Q: The target is a PilZ domain-containing protein from Qipengyuania: MTLQQRTFDRAASNLVIDCIVLRRRERAILCDISASGCRMELFDGFVQLGSTIIFELDERLAFAGEVVWTRGGEAGVQFTKPLPASIMTALEM

The starting binder is a nanobody: QVQLQESGGGLVQPGGSLRLSCAASGSGFSKYNLGWYRQPPGKQREWVATITSRGRTFYADSVKGRFAISRDNAKNTVYLQMNDLKPEDTAVYYCNAFRGRDNSWGQGTQVTVSS

A model of the two together, with the target as the first chain:
């Protein structure tokens, strides 16, 4: 059973991923992912401009970004550093 | 914390429809975000659809327009209406409830779409 091997699930061009926002565990959908950033939406609630978000791929792989814009329920995220190849490979990019 | 039980799976011909149900026991159902995931034969589990505690819906691109997620808080139940089924929809379908650190899964129900 592989239901708990990862903290994210992939469906076509979108990624459902667990993340930490203001010390709370949340779940989000990410879109338009690149090495430098993405668009995101929390399944419940909103992020605020300037917030740091930690995205968790599994217990050993995580990456962080900052909210650089918000529009309705969506937010743009700039990663704190370009995603390394190990993370890009885990995302199958 | 909730406990989840799926039902409604079965064998169906391409183009057919099925409605999956997931009944929850425990408290606080209305506060949970609810989702459906599926695991096709020989593949990893993939996300299908989510309905939030406030009623917003999200769908994977592969099912958008064909599947509809809904919830009935009075019955502590989430549904997945699956229309225009295709052989690639064949999978074990899992119900998920998520809120903060609570992350509960059902046992799964098999959907088989014969070509």
């Amino acid at each position: 059973m592989t239901l708990q091997q990862r903290t994210f699930d992939r469906a076509a061009s979108n990624l459902v991923i667990d993340c930490i926002v203001l010390r709370r565990r949340e779940r989000a959908i990410l879109c338009d992912i690149s090495a430098s950033g993405c668009r995101m939406e929390l399944f419940d609630g909103f992020v605020q401009l300037g917030s740091t978000i930690i995205f968790e791929l599994d217990e050993r792989l995580a990456f962080a970004g900052e909210v650089v814009w918000t529009r309705g329920g969506e937010a743009g995220v700039q990663f704190t550093k370009p995603l390394p190849a190990s993370i890009m490979t885990a995302l199958e990019m | 914390q909730v406990q989840l039980q799926e039902s409604g799976g079965g064998l169906v011909q391409p183009g057919g429809s099925l409605r999956l149900s997931c009944a929850a026991s425990g408290s606080g159902f209305s506060k949970y975000n609810l989702g459906w995931y599926r695991q096709p034969p020989g593949k990893q589990r993939e996300w299908v659809a989510t309905i939030t505690s406030r009623g917003r819906t999200f769908y994977a691109d592969s099912v958008k327009g064909r599947f509809a997620i809904s919830r009935d808080n009075a019955k502590n139940t989430v549904y997945l209406q699956m229309n225009d089924l295709k052989p690639e929809d064949t999978a074990v379908y899992y119900c998920n409830a998520f809120r903060g650190r609570d992350n509960s899964w059902g046992q799964g129900t098999q959907v088989t779409v014969s070509s």

How does it sit on the target?

A: All structures and binding effects here are computed, not measured. Numbering runs sequentially along each chain, without an antibody scheme. Binder T50, T52 and F58, in CDR2, gather around target F43, while R54 and R56 form salt bridges to target D44 and E41. Target R27 hydrogen-bonds to framework Y37 and to N96 and N103 in CDR3, with binder F98 alongside. Framework W47 covers target V16 and I29. Each step modifies the best design so far, the template.

Q: The first step is T52Y, S53R and G100D. T52 rests on target F43, while S53 and G100 graze target D44 and R25. Is this bad news for binding?

A: Yes, predicted binding is far worse, with no reliable placement of the binder. Tyrosine may be too bulky beside target F43, though any of the three substitutions could be responsible.

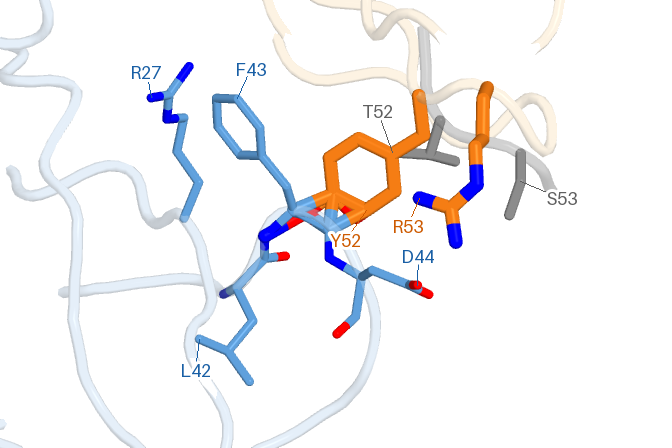
T52Y and S53R near target R27, F43 and D44, with old side chains gray, new ones orange and target residues blue. The close-ups each come from a single predicted structure, whose polar contacts are dashed; some don't hold up in repeat predictions, and the text doesn't count them.

Q: Should I prioritize S53K with N96V? S53 brushes target D44, and N96 hydrogen-bonds to target R27.

A: There is no particular reason to: predicted binding is about unchanged, so the template stays. K53 gains a salt bridge to target D44, while V96 has no stable partner. The binder shifts, losing the bond from Y37 to target R27 but adding contacts with target N14, R25 and F43. Gains and losses may cancel.

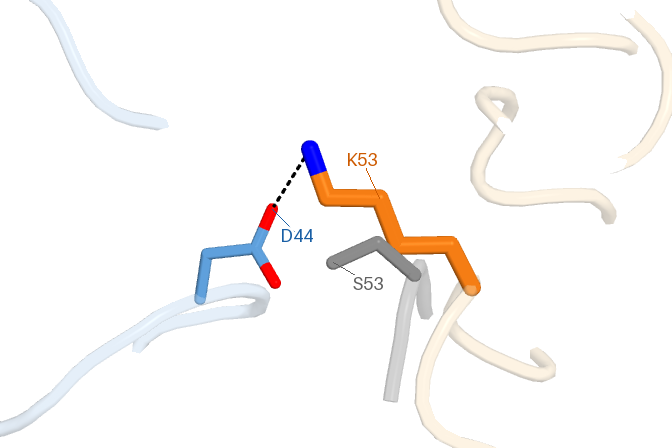
S53K beside target D44.

Q: R54K, R56G and N103V replace the partners of target D44, E41 and R27, respectively. Where does this variant stand?

A: Behind the template in predicted binding, and without a dependable pose. Lysine keeps its charge, so the likelier costs are that glycine cannot bridge to target E41 and valine's side chain cannot hydrogen-bond.

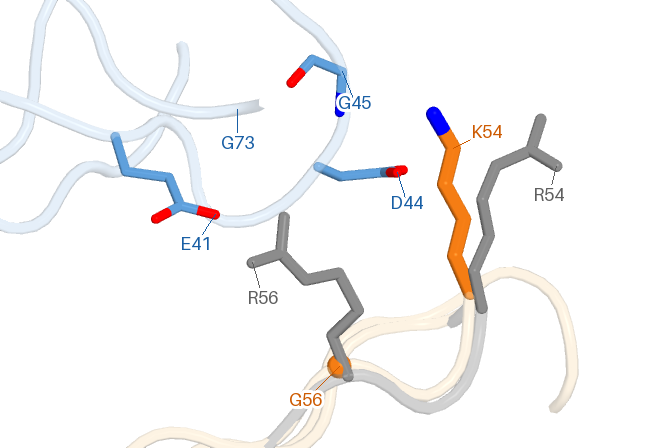
R56G and R54K laid onto the earlier pose, near target E41 and D44.

Q: Next, R54K comes with F98Y. R54 pairs with target D44, and F98 lies against target E26 and R27. Is that bad news?

A: No, it is good news: predicted binding improves, and this becomes the template. K54 keeps the salt bridge, and Y98 lies against target R27. Both substitutions are conservative, and the contacts do not explain the gain.

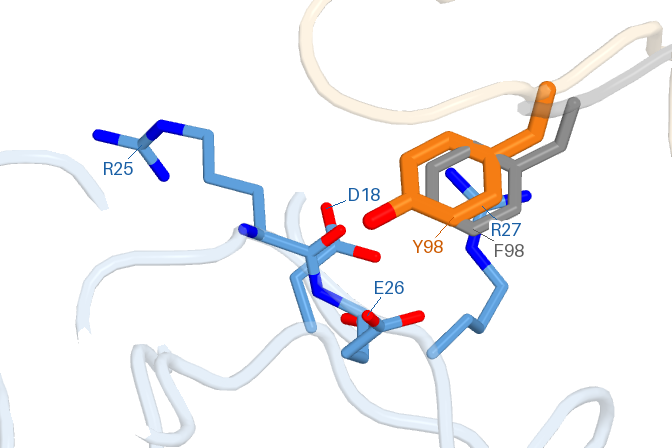
F98Y among target D18, R25, E26 and R27.

Q: Should I prioritize R56Y, F58M and R101I? R56 pairs with target E41, F58 leans on target F43, and R101 in CDR3 sits near the similarly charged target R25.

A: No, deprioritize them. Predicted binding falls sharply, and the pose is uncertain. Losing both a salt bridge and an aromatic contact probably outweighs any relief from charge repulsion.

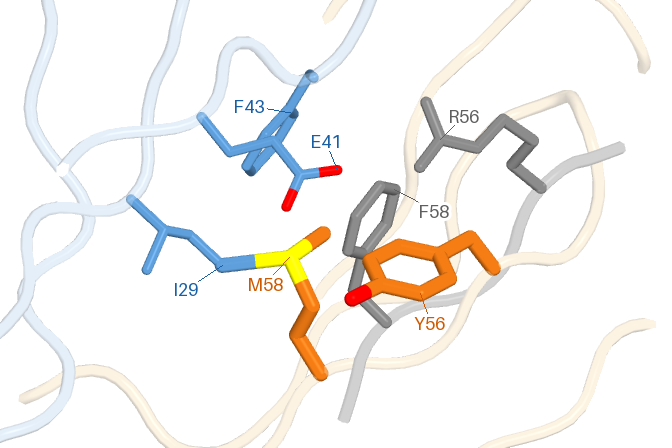
F58M and R56Y near target I29, E41 and F43.

Q: Where does R56E with N103S stand? The old residues hold target E41 by a salt bridge and target R27 by a hydrogen bond.

A: Far behind the template in the predictions, with no trustworthy placement. Glutamate would face the negative target E41, so repulsion is plausible, and the shorter serine may not reach target R27.

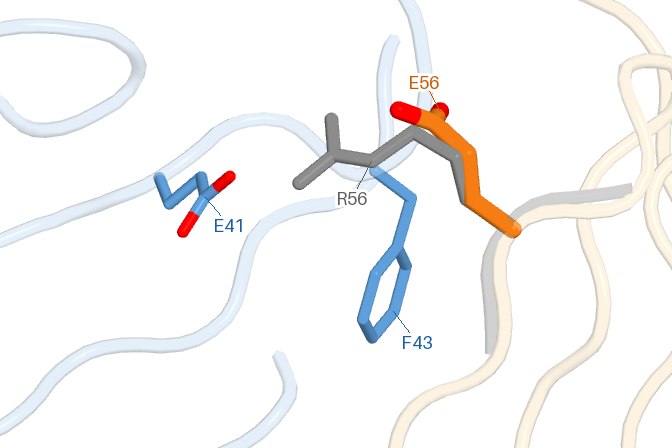
R56E laid onto the earlier pose, beside target E41 and F43.

Q: Are T52V, G100S and N103Y bad news? T52 touches target F43, G100 skims target R25, and N103 bonds to target R27.

A: Yes, binding is expected to be much weaker, and no clear pose emerges. Valine removes threonine's hydroxyl, while serine and tyrosine add bulk to CDR3. Any of these might disturb the fit.

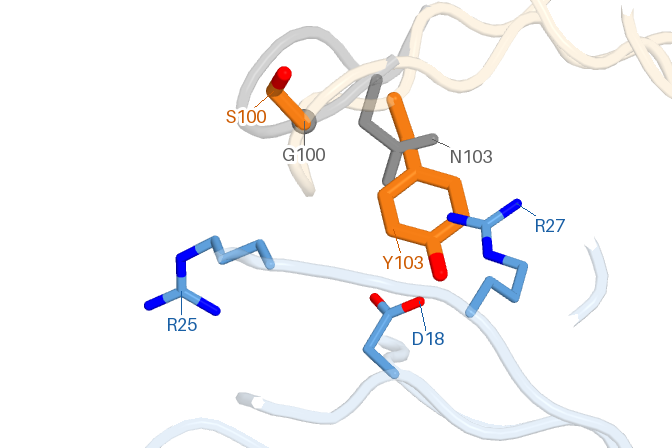
N103Y and G100S laid onto the earlier pose, near target D18, R25 and R27.

Q: R56Y, F58N and Y98F change residues that contact target E41, F43 and R27, respectively. Does this deserve priority?

A: No, predicted binding drops steeply, leaving the placement unresolved. F98 is compatible with the starting pose, so suspicion falls mainly on the lost charge at 56 and the lost ring at 58.

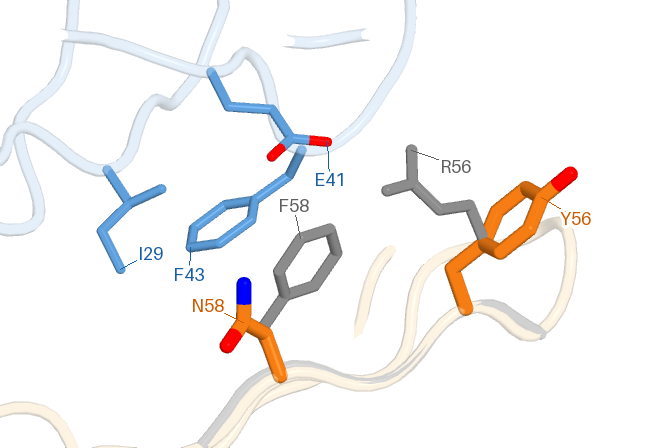
F58N and R56Y laid onto the earlier pose, near target I29, E41 and F43.

Q: Now come N33L, S53D and R101V. N33, in CDR1, and S53 have no stable contacts in this template, and R101 is close to target R25. Where does the variant stand?

A: Ahead in predicted binding, so all three are carried forward. L33 nestles against target R27 and F43, and Y98 gains contact with target D18. V101 has no lasting partner, and D53 sits near the negative target D44. Added packing and less repulsion from target R25 may outweigh that mismatch, but no substitution can be credited alone.

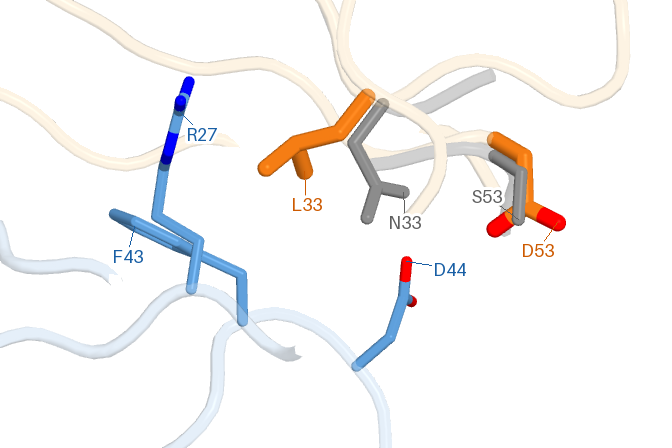
N33L and S53D near target R27, F43 and D44.

Q: Are T52I, V101R and N103D bad news? T52 meets target F43, V101 has no steady partner, and N103 now only grazes target D18 and R27.

A: Yes, modelled binding is far worse, even though D103 forms a salt bridge to target R27. I52 still meets target F43, and R101 finds no stable contact. The binder shifts: F58 gains target E41, but L33 loses target R27, and Y98 loses target D18 and its hydrogen bond to the target E26 backbone. Those losses seem to outweigh the new bridge.

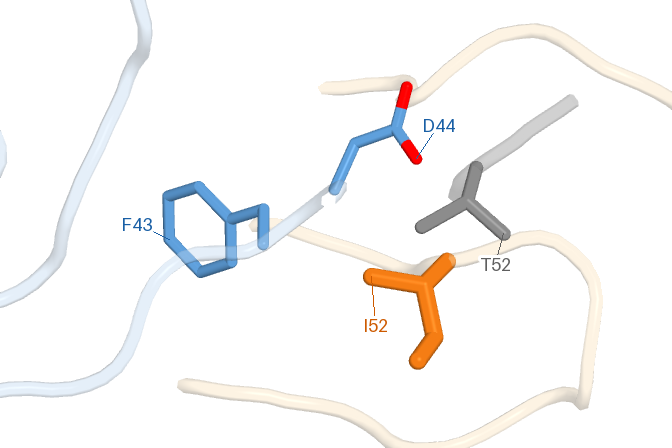
T52I beside target F43 and D44.

Q: Should I prioritize T52I with F58Y? Both old residues press against target F43.

A: No, expected binding falls a long way, with no convincing pose. Both side chains grow, which suggests limited room around target F43.

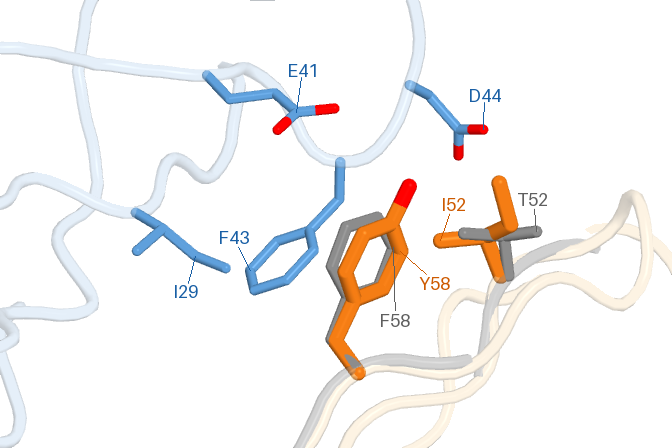
F58Y and T52I laid onto the earlier pose, near target I29, E41, F43 and D44.

Q: Where does L33N with F58Y stand? L33 spans target R27 and F43, and F58 also touches the latter.

A: Far behind the template, as modelled. N33 retains target F43 and hydrogen-bonds to target D44, while Y58 leaves that ring to contact target I29 and bond to target E41. The shifted binder picks up other contacts, but W47 loses target F43, and Y98 loses target D18 and the backbone bond to target E26. New hydrogen bonds apparently cannot replace the earlier packing.

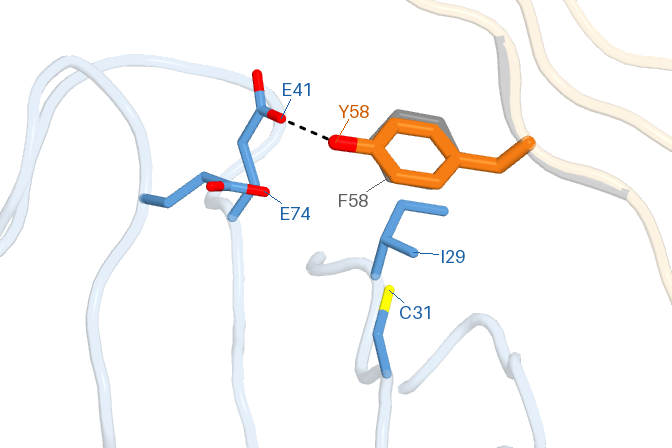
F58Y near target I29 and E41, with the old binder laid onto the new pose.

Q: Is combining T52I, F58Y and N103D bad news? T52 and F58 contact target F43, and N103 lightly touches target D18 and R27.

A: Yes, predicted binding is much poorer, and the placement is unreliable. Aspartate does not rescue the pair of larger side chains, which may again crowd target F43.

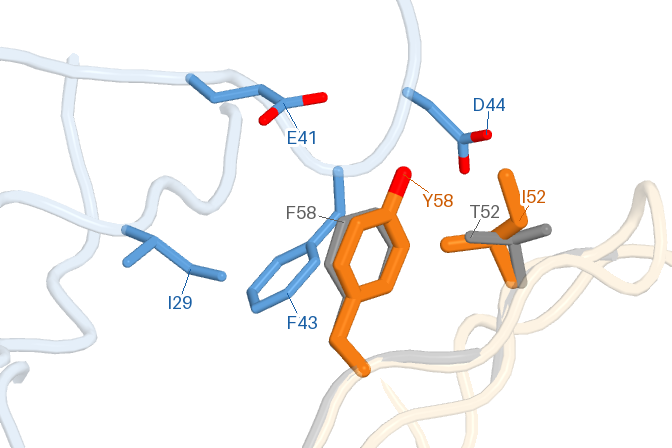
F58Y and T52I overlaid on the earlier pose, with target I29, E41, F43 and D44.

Q: T50W and F58P also replace two residues lying against target F43. Should I prioritize them?

A: No, computed binding falls heavily, without a settled pose. Tryptophan may overfill the space, while proline removes an aromatic ring and could distort the backbone.

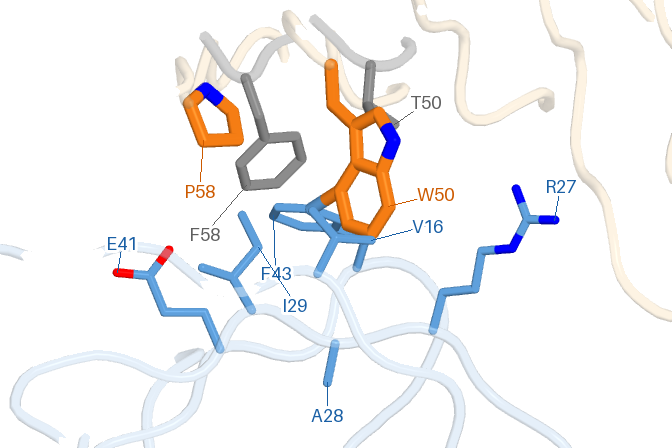
T50W and F58P near target V16, R27, I29, E41 and F43.

Q: Where do T50I, T52G and Y98D leave the binder? Both threonines touch target F43, and Y98 lies across target D18, E26 and R27, bonding to the backbone of E26.

A: Far behind the template in predicted binding, with no credible placement. Aspartate would swap a broad ring for a negative charge near two target acids, and the other substitutions may spoil the fit around target F43.

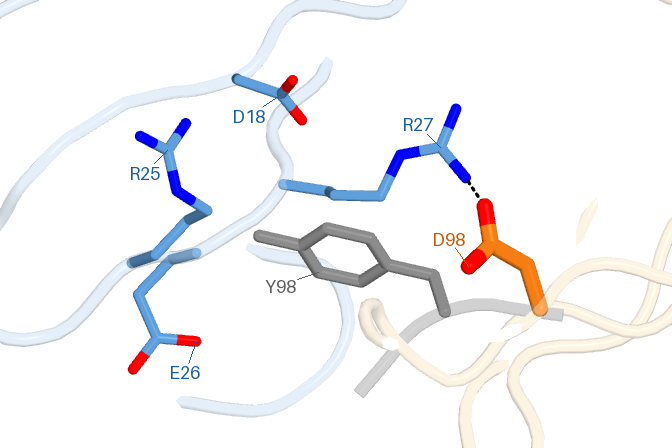
Y98D among target D18, R25, E26 and R27.

Q: Are D53R, R56H and F58M bad news? D53 is near the like-charged target D44, R56 pairs with target E41, and F58 rests on target F43.

A: Yes, predicted binding is far weaker. R53 forms a salt bridge to target D44 and M58 still touches target F43, but H56 has no stable contact. The new bridge seems unable to compensate for losing the one to target E41 together with the ring at 58.

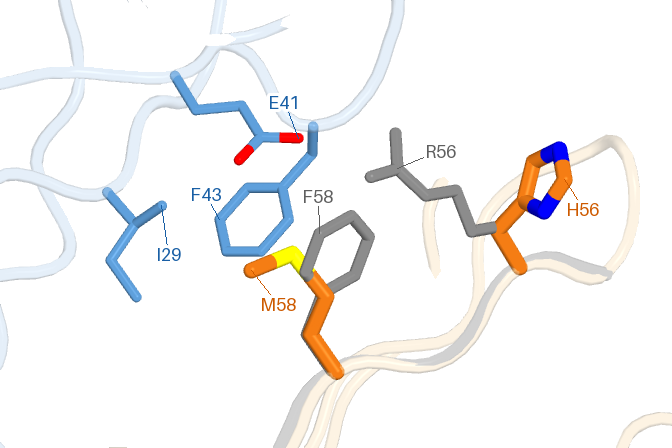
F58M and R56H near target I29, E41 and F43.

Q: Which design is best overall?

A: The one carrying N33L, S53D, R54K, F98Y and R101V: QVQLQESGGGLVQPGGSLRLSCAASGSGFSKYLLGWYRQPPGKQREWVATITDKGRTFYADSVKGRFAISRDNAKNTVYLQMNDLKPEDTAVYYCNAYRGVDNSWGQGTQVTVSS

It is predicted to bind far better than the start, though confidence in its modelled interface is only moderate.

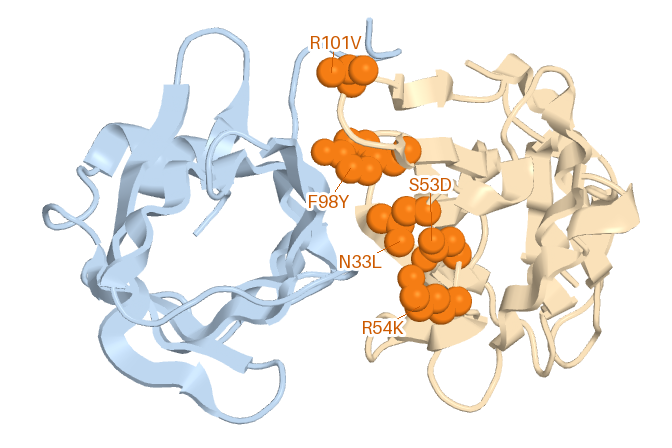
The final complex, with the target pale blue, the binder pale orange and side chains that differ from the start as orange spheres.

Q: What does this target want from a binder?

A: The predictions favor close packing around target F43 from binder L33, W47, T50, T52 and F58, with a positive R56 paired to target E41. At target R27, they favor hydrogen bonds from Y37 and N96 and packing from L33 and the aromatic Y98, although N96 can be replaced alongside S53K at little apparent cost. Framework Q44 and R45 add polar contacts with target R6, D9 and E92, but are never varied.

Every variant altering binder T50, T52, R56, F58 or N103 fares worse, always with other substitutions present, so individual blame is uncertain. The predictions therefore favor keeping the small threonines, the arginine, the phenylalanine and the asparagine, and avoiding acids at 56 and 98. They give no reason to chase a salt bridge from position 53, or to add polar contacts at the expense of packing around target F43 and R27.